A proline at the start of a short helix marked the binding site on this target, a YlxR domain-containing protein from Naumannella. Around it lay a mix of acidic, basic and nonpolar side chains.

Target sequence: MSEGPAPTRTCVGCRRRAPQAELCRLAVGAGGAIAIGRTLPGRGAWLHPDPGCLDLARRRRALPRALRVPADGLRVDWGALAARLERPDATVLGPAD

Starting binder, an 82-residue minibinder: MSFEQFKQRVRQFLRQRAIRKFGKSPQEAQRIADLAFRGMRDEHLRGNYRFMRREGPERYFRMSKIRFNQQIRRAIRRLRRQ

Here is the predicted structure of the unmutated complex.
Amino acid sequence: MSEGPAPTRTCVGCRRRAPQAELCRLAVGAGGAIAIGRTLPGRGAWLHPDPGCLDLARRRRALPRALRVPADGLRVDWGALAARLERPDATVLGPAD
Amino acid sequence: MSFEQFKQRVRQFLRQRAIRKFGKSPQEAQRIADLAFRGMRDEHLRGNYRFMRREGPERYFRMSKIRFNQQIRRAIRRLRRQ
């Protein structure tokens, strides 16, 4: 394969590598709030669109570590993230917008 | 439901999704579901089980559609290599 494989990332929930296209990108937005989006600036954390991976990331406090921010400075609405998995749109897994 | 019952429900859901969304025959769908399920690690399945127990099976399966699609597509690709 001359053009190389598609980019892979490690899911912060299950810790397995996966093609980037299969993962959600989470990044820190204003006020330390977690946002989903492939075009968001800054360091990203990658997560399968999977309730199990979301639960593992929450239980293991994986987001502060992956995003390299203090836990007390990160605002995560786990309910809102879960709701995005229930009603995914192009910004969750589609091309960057 | 027990963890073993949960795993059977996941296999059944994968099979039905292969039929309804991917247009596979029941026989093809069974092979796809079996292969997709074999790719799921026990630790990950237990995490999903915990979520399902806390939030209920309807919400769990609704939330898992995108991930199941990914797993089904991967299984289809693997079966085509043979």
């Amino acid at each position: 394969m001359s053009e190389g494989p598609a980019p892979t990332r490690t899911c912060v929930g299950c810790r397995r590598r996966a093609p980037q296209a299969e993962l959600c990108r989470l990044a820190v937005g204003a006020g330390g709030a977690i946002a989903i989006g492939r075009t968001l600036p800054g360091r990203g954390a990658w997560l399968h669109p999977d309730p199990g991976c979301l639960d593992l990331a929450r239980r293991r406090r994986a987001l502060p570590r992956a995003l390299r921010v203090p836990a007390d400075g990160l605002r995560v609405d786990w309910g809102a993230l879960a709701a995005r998995l229930e009603r995914p749109d192009a910004t969750v897994l589609g091309p960057a917008d | 439901m027990s963890f073993e019952q949960f795993k059977q429900r996941v296999r059944q859901f994968l099979r039905q999704r292969a039929i309804r969304k991917f247009g596979k025959s029941p026989q093809e769908a069974q092979r796809i579901a079996d292969l997709a399920f074999r790719g799921m690690r026990d630790e990950h399945l237990r995490g999903n089980y915990r979520f399902m127990r806390r939030e209920g099976p309807e919400r769990y399966f609704r939330m898992s559609k995108i991930r199941f699609n990914q797993q089904i597509r991967r299984a289809i690709r693997r079966l085509r290599r043979q």

Nothing was measured at the bench: every structure and every effect below was computed. The binder met the target mainly through its third and fourth helices, with Phe51, Tyr60 and Met63 gathered around that proline, the target's Pro51. Each design carried substitutions in the binder and was compared with the reference, the best design up to that point.

Glu58Arg and Met63Phe, both in helix 4, were together predicted to stabilize the complex, and this design became the reference. Methionine had rested against target Pro51, Ala82, Leu85 and Glu86. Phenylalanine kept these and also reached Pro49, Asp50 and Leu54. Position 58 had no lasting target contact either way, so the broader ring was the likelier cause, though it was not tested alone.

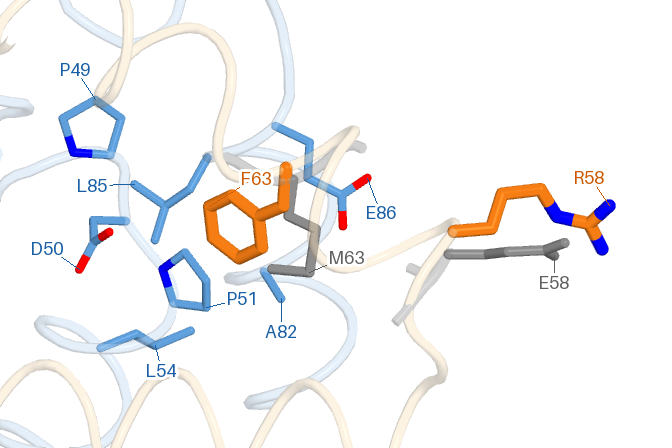
Met63Phe and Glu58Arg with target Pro49, Asp50, Pro51, Leu54, Ala82, Leu85 and Glu86, showing old side chains in gray, new in orange and target residues in blue. Dashes in these pictures mark polar contacts in a single prediction; some don't hold up in repeat predictions, and the text doesn't count them.

His44Gln, in helix 3, left predicted stability about unchanged, and the reference stayed. Histidine had hydrogen-bonded to target Asp50 and lain against Gly52 and Cys53, whereas glutamine touched Cys14. New contacts nearby, such as binder Glu43 with target Leu56, may have offset the loss.

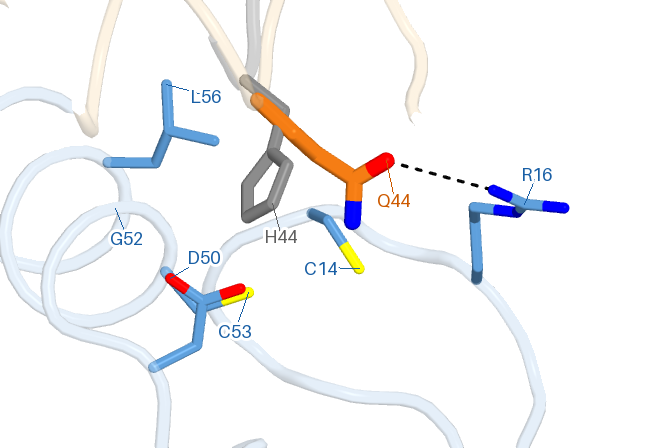
His44Gln with target Cys14, Arg16, Asp50, Gly52, Cys53 and Leu56.

Arg41Gln with Gln70Met was predicted to destabilize the complex greatly. Arg41, in a binder loop, had hydrogen-bonded to the backbone of target Cys14, and Gln70, in helix 4, to that of Glu22. Both replacements still touched the target but lacked these bonds. Easing the like-charge encounter with target Arg16 evidently did not compensate.

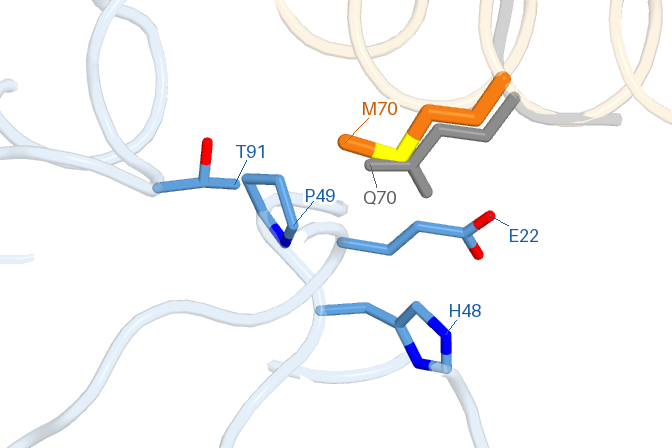
Gln70Met with target Glu22, His48, Pro49 and Thr91.

For Ile66Asp with Arg77Tyr, both in helix 4, the prediction was severe destabilization. No reliable binding arrangement emerged, so new contacts could not be read. Ile66 had nestled against target Pro49 and Pro88, while Arg77 only grazed Glu22. A carboxylate beside nonpolar proline rings was a plausible but unisolated cause.

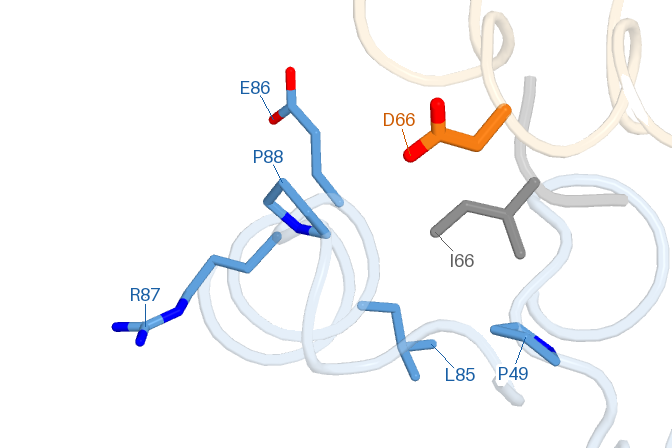
Ile66Asp with target Pro49, Leu85, Glu86, Arg87 and Pro88.

Arg50Lys and Arg59Gln together were predicted to destabilize the complex strongly. These binder arginines, in helices 3 and 4, had formed salt bridges with target Asp55 and Glu86, respectively. Lysine kept the charge but lost the bridge and sat near the similarly charged target Arg58. Glutamine made no lasting contact, and binder Phe63 slipped off target Pro51.

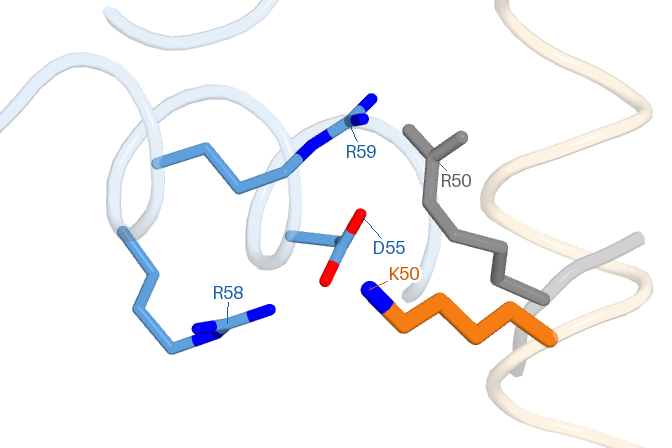
Arg50Lys with target Asp55, Arg58 and Arg59.

Glu43Lys, in helix 3, was predicted to destabilize the complex. The glutamate had paired with target Arg60, and lysine replaced that attraction with two neighboring positive charges.

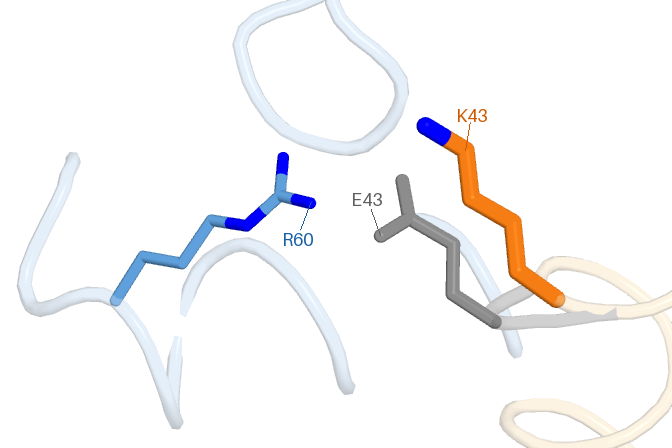
Glu43Lys with target Arg60.

Glu43Arg likewise brought a predicted destabilization. Arginine only brushed target Leu56 and showed no close approach to Arg60. The lost salt bridge, common to both basic replacements, therefore seemed a better explanation than repulsion alone.

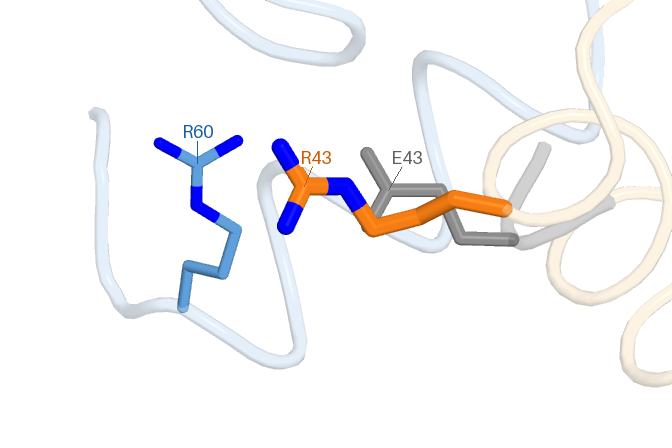
Glu43Arg with target Arg60.

Gly47Asn with Arg50Trp, both in helix 3, produced a large predicted destabilization. Glycine had scarcely met the target, and asparagine added contact with its Leu56 and a hydrogen bond to its Arg59. Tryptophan, however, found no stable partner. The bridge to target Asp55 was again missing, and may have been worth more than the new contacts.

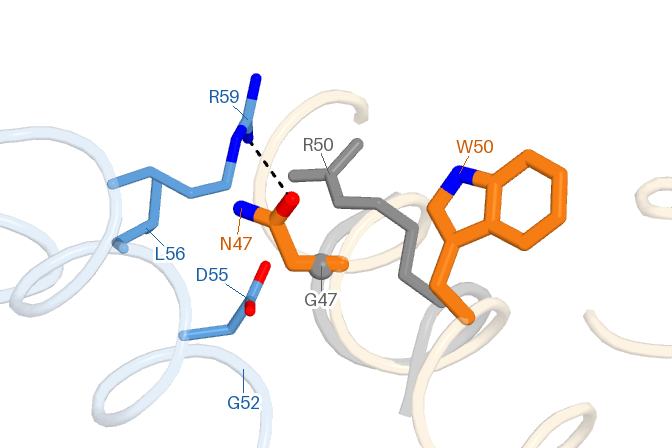
Gly47Asn and Arg50Trp with target Gly52, Asp55, Leu56 and Arg59.

Arg41Pro with Arg59Tyr was predicted to leave the complex far less stable. Proline still touched target Arg16 but could not donate a hydrogen bond to the Cys14 backbone. Tyrosine offered target Glu86 a neutral hydrogen bond in place of a salt bridge, and binder Glu43 lost its pairing with target Arg60. The two substitutions' shares could not be separated.

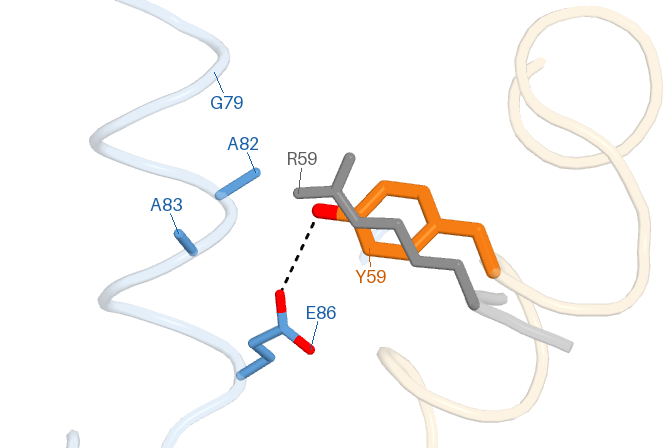
Arg59Tyr with target Gly79, Ala82, Ala83 and Glu86.

Gly39Tyr, in helix 2, was predicted to destabilize the complex. Glycine had made no persistent contact, and tyrosine merely skimmed target Arg16. Farther off, binder Arg59 lost its bridge to target Glu86 and Phe63 left target Pro49 and Asp50. The ring may have shifted the binder, but the local contacts did not explain the result.

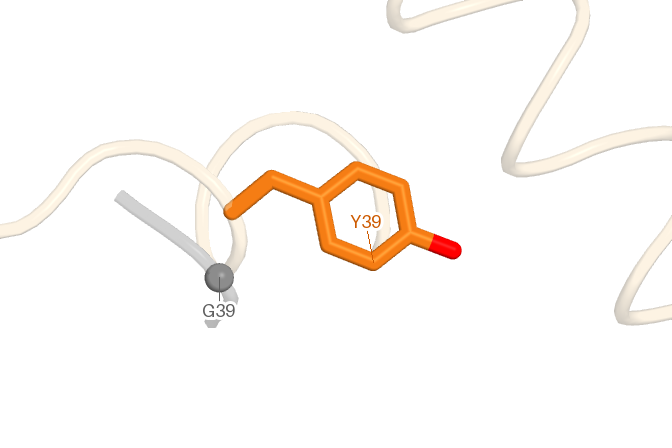
Gly39Tyr, with no target residue near enough to be drawn.

With Arg62Glu, in helix 4, predicted stability fell. Arginine had formed a salt bridge with target Glu86, while glutamate held no contact. An acid was presumably a poor neighbor for this acidic target residue.

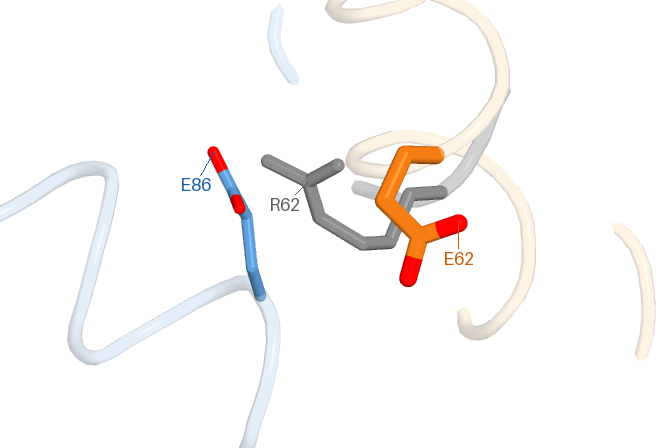
Arg62Glu with target Glu86.

Ser64Tyr with Gln70Leu, both in helix 4, was predicted to destabilize the complex sharply. The binder could not be placed with confidence. Serine had only grazed target Pro51, and tyrosine may have been too bulky there. Leucine also removed the amide that bonded to the backbone of target Glu22, so either substitution could have been responsible.

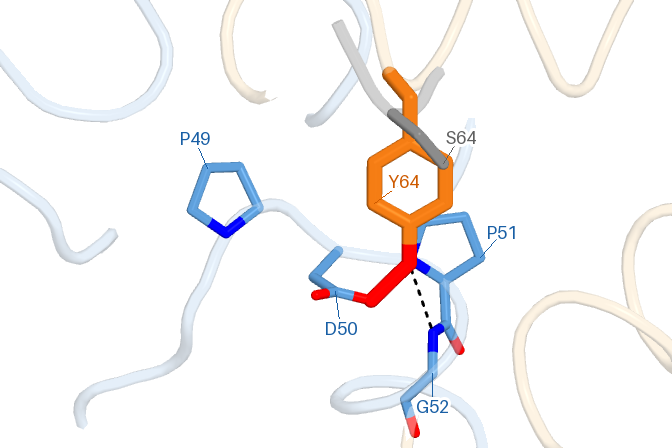
Ser64Tyr with target Pro49, Asp50, Pro51 and Gly52.

Ser64Ile was predicted to stabilize the complex, and became the new reference. Where serine had hardly reached target Pro51, isoleucine settled against both Pro51 and Asp50, probably filling spare room with a compact nonpolar group. Binder Asn48 exchanged its hydrogen bond to the target Gly52 backbone for one to Asp50, and binder Arg67 moved its salt bridge from target Glu22 to Asp50.

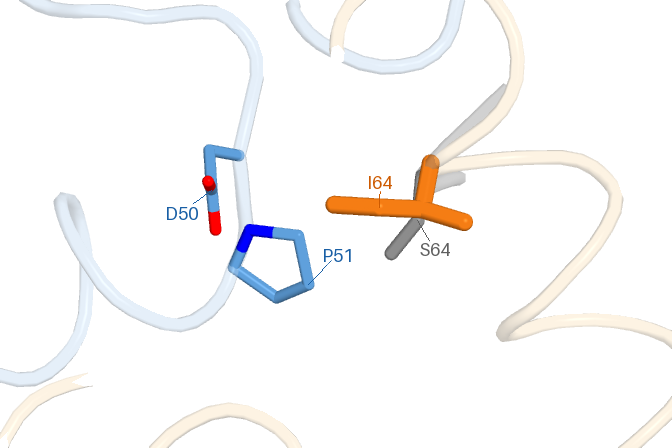
Ser64Ile with target Asp50 and Pro51.

His44Gln, repeated on this reference, was predicted to destabilize the complex. Histidine here also touched target Leu56 and hydrogen-bonded to the Cys53 backbone, in addition to its contacts with Asp50 and Gly52. Glutamine kept only the Asp50 hydrogen bond. The earlier neutral substitution had apparently become costly once the ring was more fully engaged.

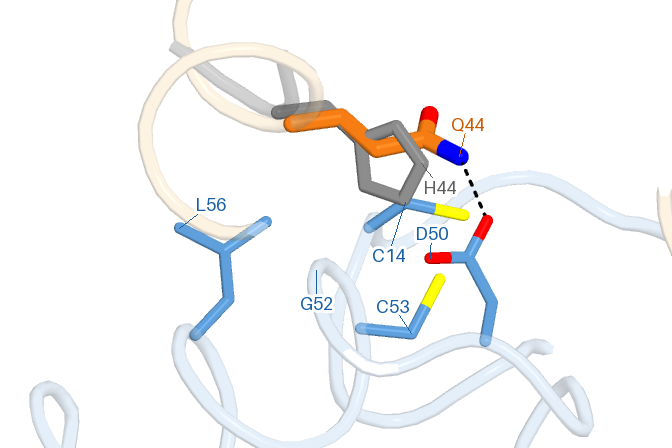
His44Gln with target Cys14, Asp50, Gly52, Cys53 and Leu56.

Arg59Leu alone caused a large predicted destabilization. Leucine gave up the salt bridge with target Glu86 and leaned on Trp78 instead, while binder His44 lost its hold on target Leu56 and the Cys53 backbone. Like the designs with glutamine or tyrosine here, this suggested that the arginine helped position the binder.

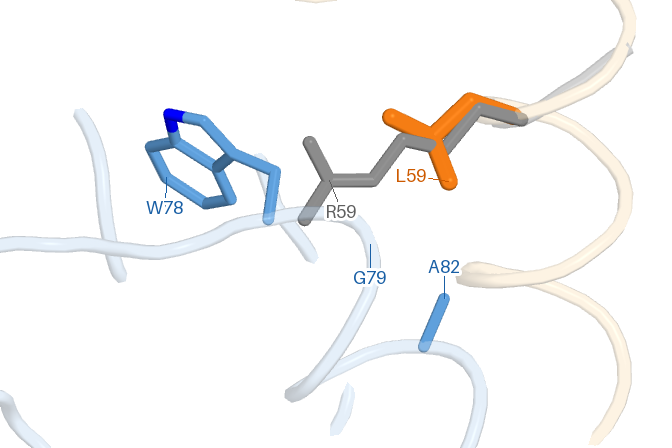
Arg59Leu with target Trp78, Gly79 and Ala82, the old binder overlaid on the new pose.

Asn48Val and Arg50Gln, in helix 3, were jointly predicted to destabilize the complex severely. No dependable pose was found. Valine could not reproduce asparagine's hydrogen bond to target Asp50, and glutamine lacked the charge to pair with Asp55. Either loss may have contributed.

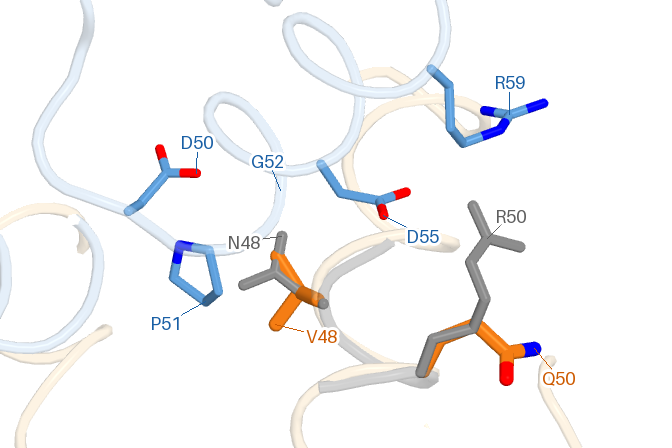
Asn48Val and Arg50Gln with target Asp50, Pro51, Gly52, Asp55 and Arg59.

Phe51Met, in helix 3, was predicted to destabilize the complex greatly. Methionine kept the contact with target Pro51 and added Asp55, so its own contacts did not explain the drop. Binder His44 and Phe63 both lost contacts, hinting that the rigid ring had supported the surrounding interface.

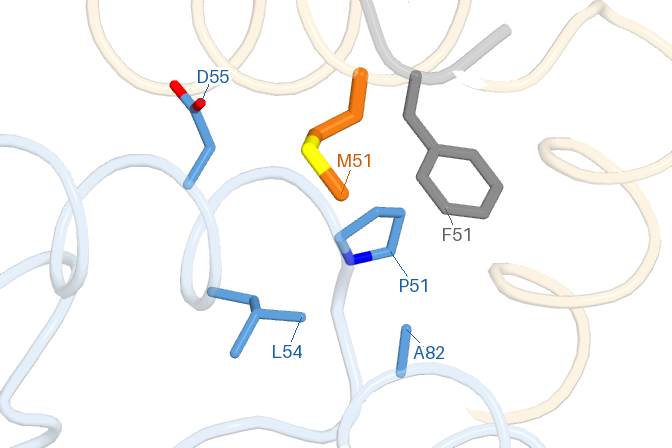
Phe51Met with target Pro51, Leu54, Asp55 and Ala82.

The best design overall carried Glu58Arg, Met63Phe and Ser64Ile. Its modelled interface was confident, and the complex was predicted to be far more stable than the starting one.

Final sequence: MSFEQFKQRVRQFLRQRAIRKFGKSPQEAQRIADLAFRGMRDEHLRGNYRFMRREGPRRYFRFIKIRFNQQIRRAIRRLRRQ

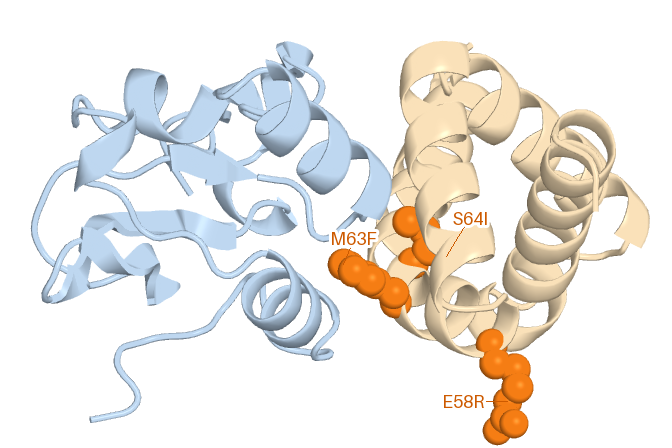
The whole final complex, with the target pale blue, the binder pale orange and side chains differing from the start as orange spheres.

The predictions favored close nonpolar packing around target Pro51: aromatic rings at binder positions 51, 60 and 63, and a compact, branched isoleucine at 64. Of these, Tyr60 was never varied and Phe63 arrived with a second substitution.

Around that core they favored matched charges, with binder Glu43 facing target Arg60, and binder Arg59 and Arg62 on the side of target Glu86, although the Arg62 bridge did not persist in the final model. Binder His44 suited the patch around target Asp50 and Cys53. Evidence from paired substitutions alone also supported binder Arg50 opposite target Asp55, a nonpolar residue at 66, and hydrogen-bonding side chains at 41, 48 and 70.

The predictions disfavored reversing or removing those charges, trading the ring at 51 for a flexible chain, and placing a bulky ring at 39.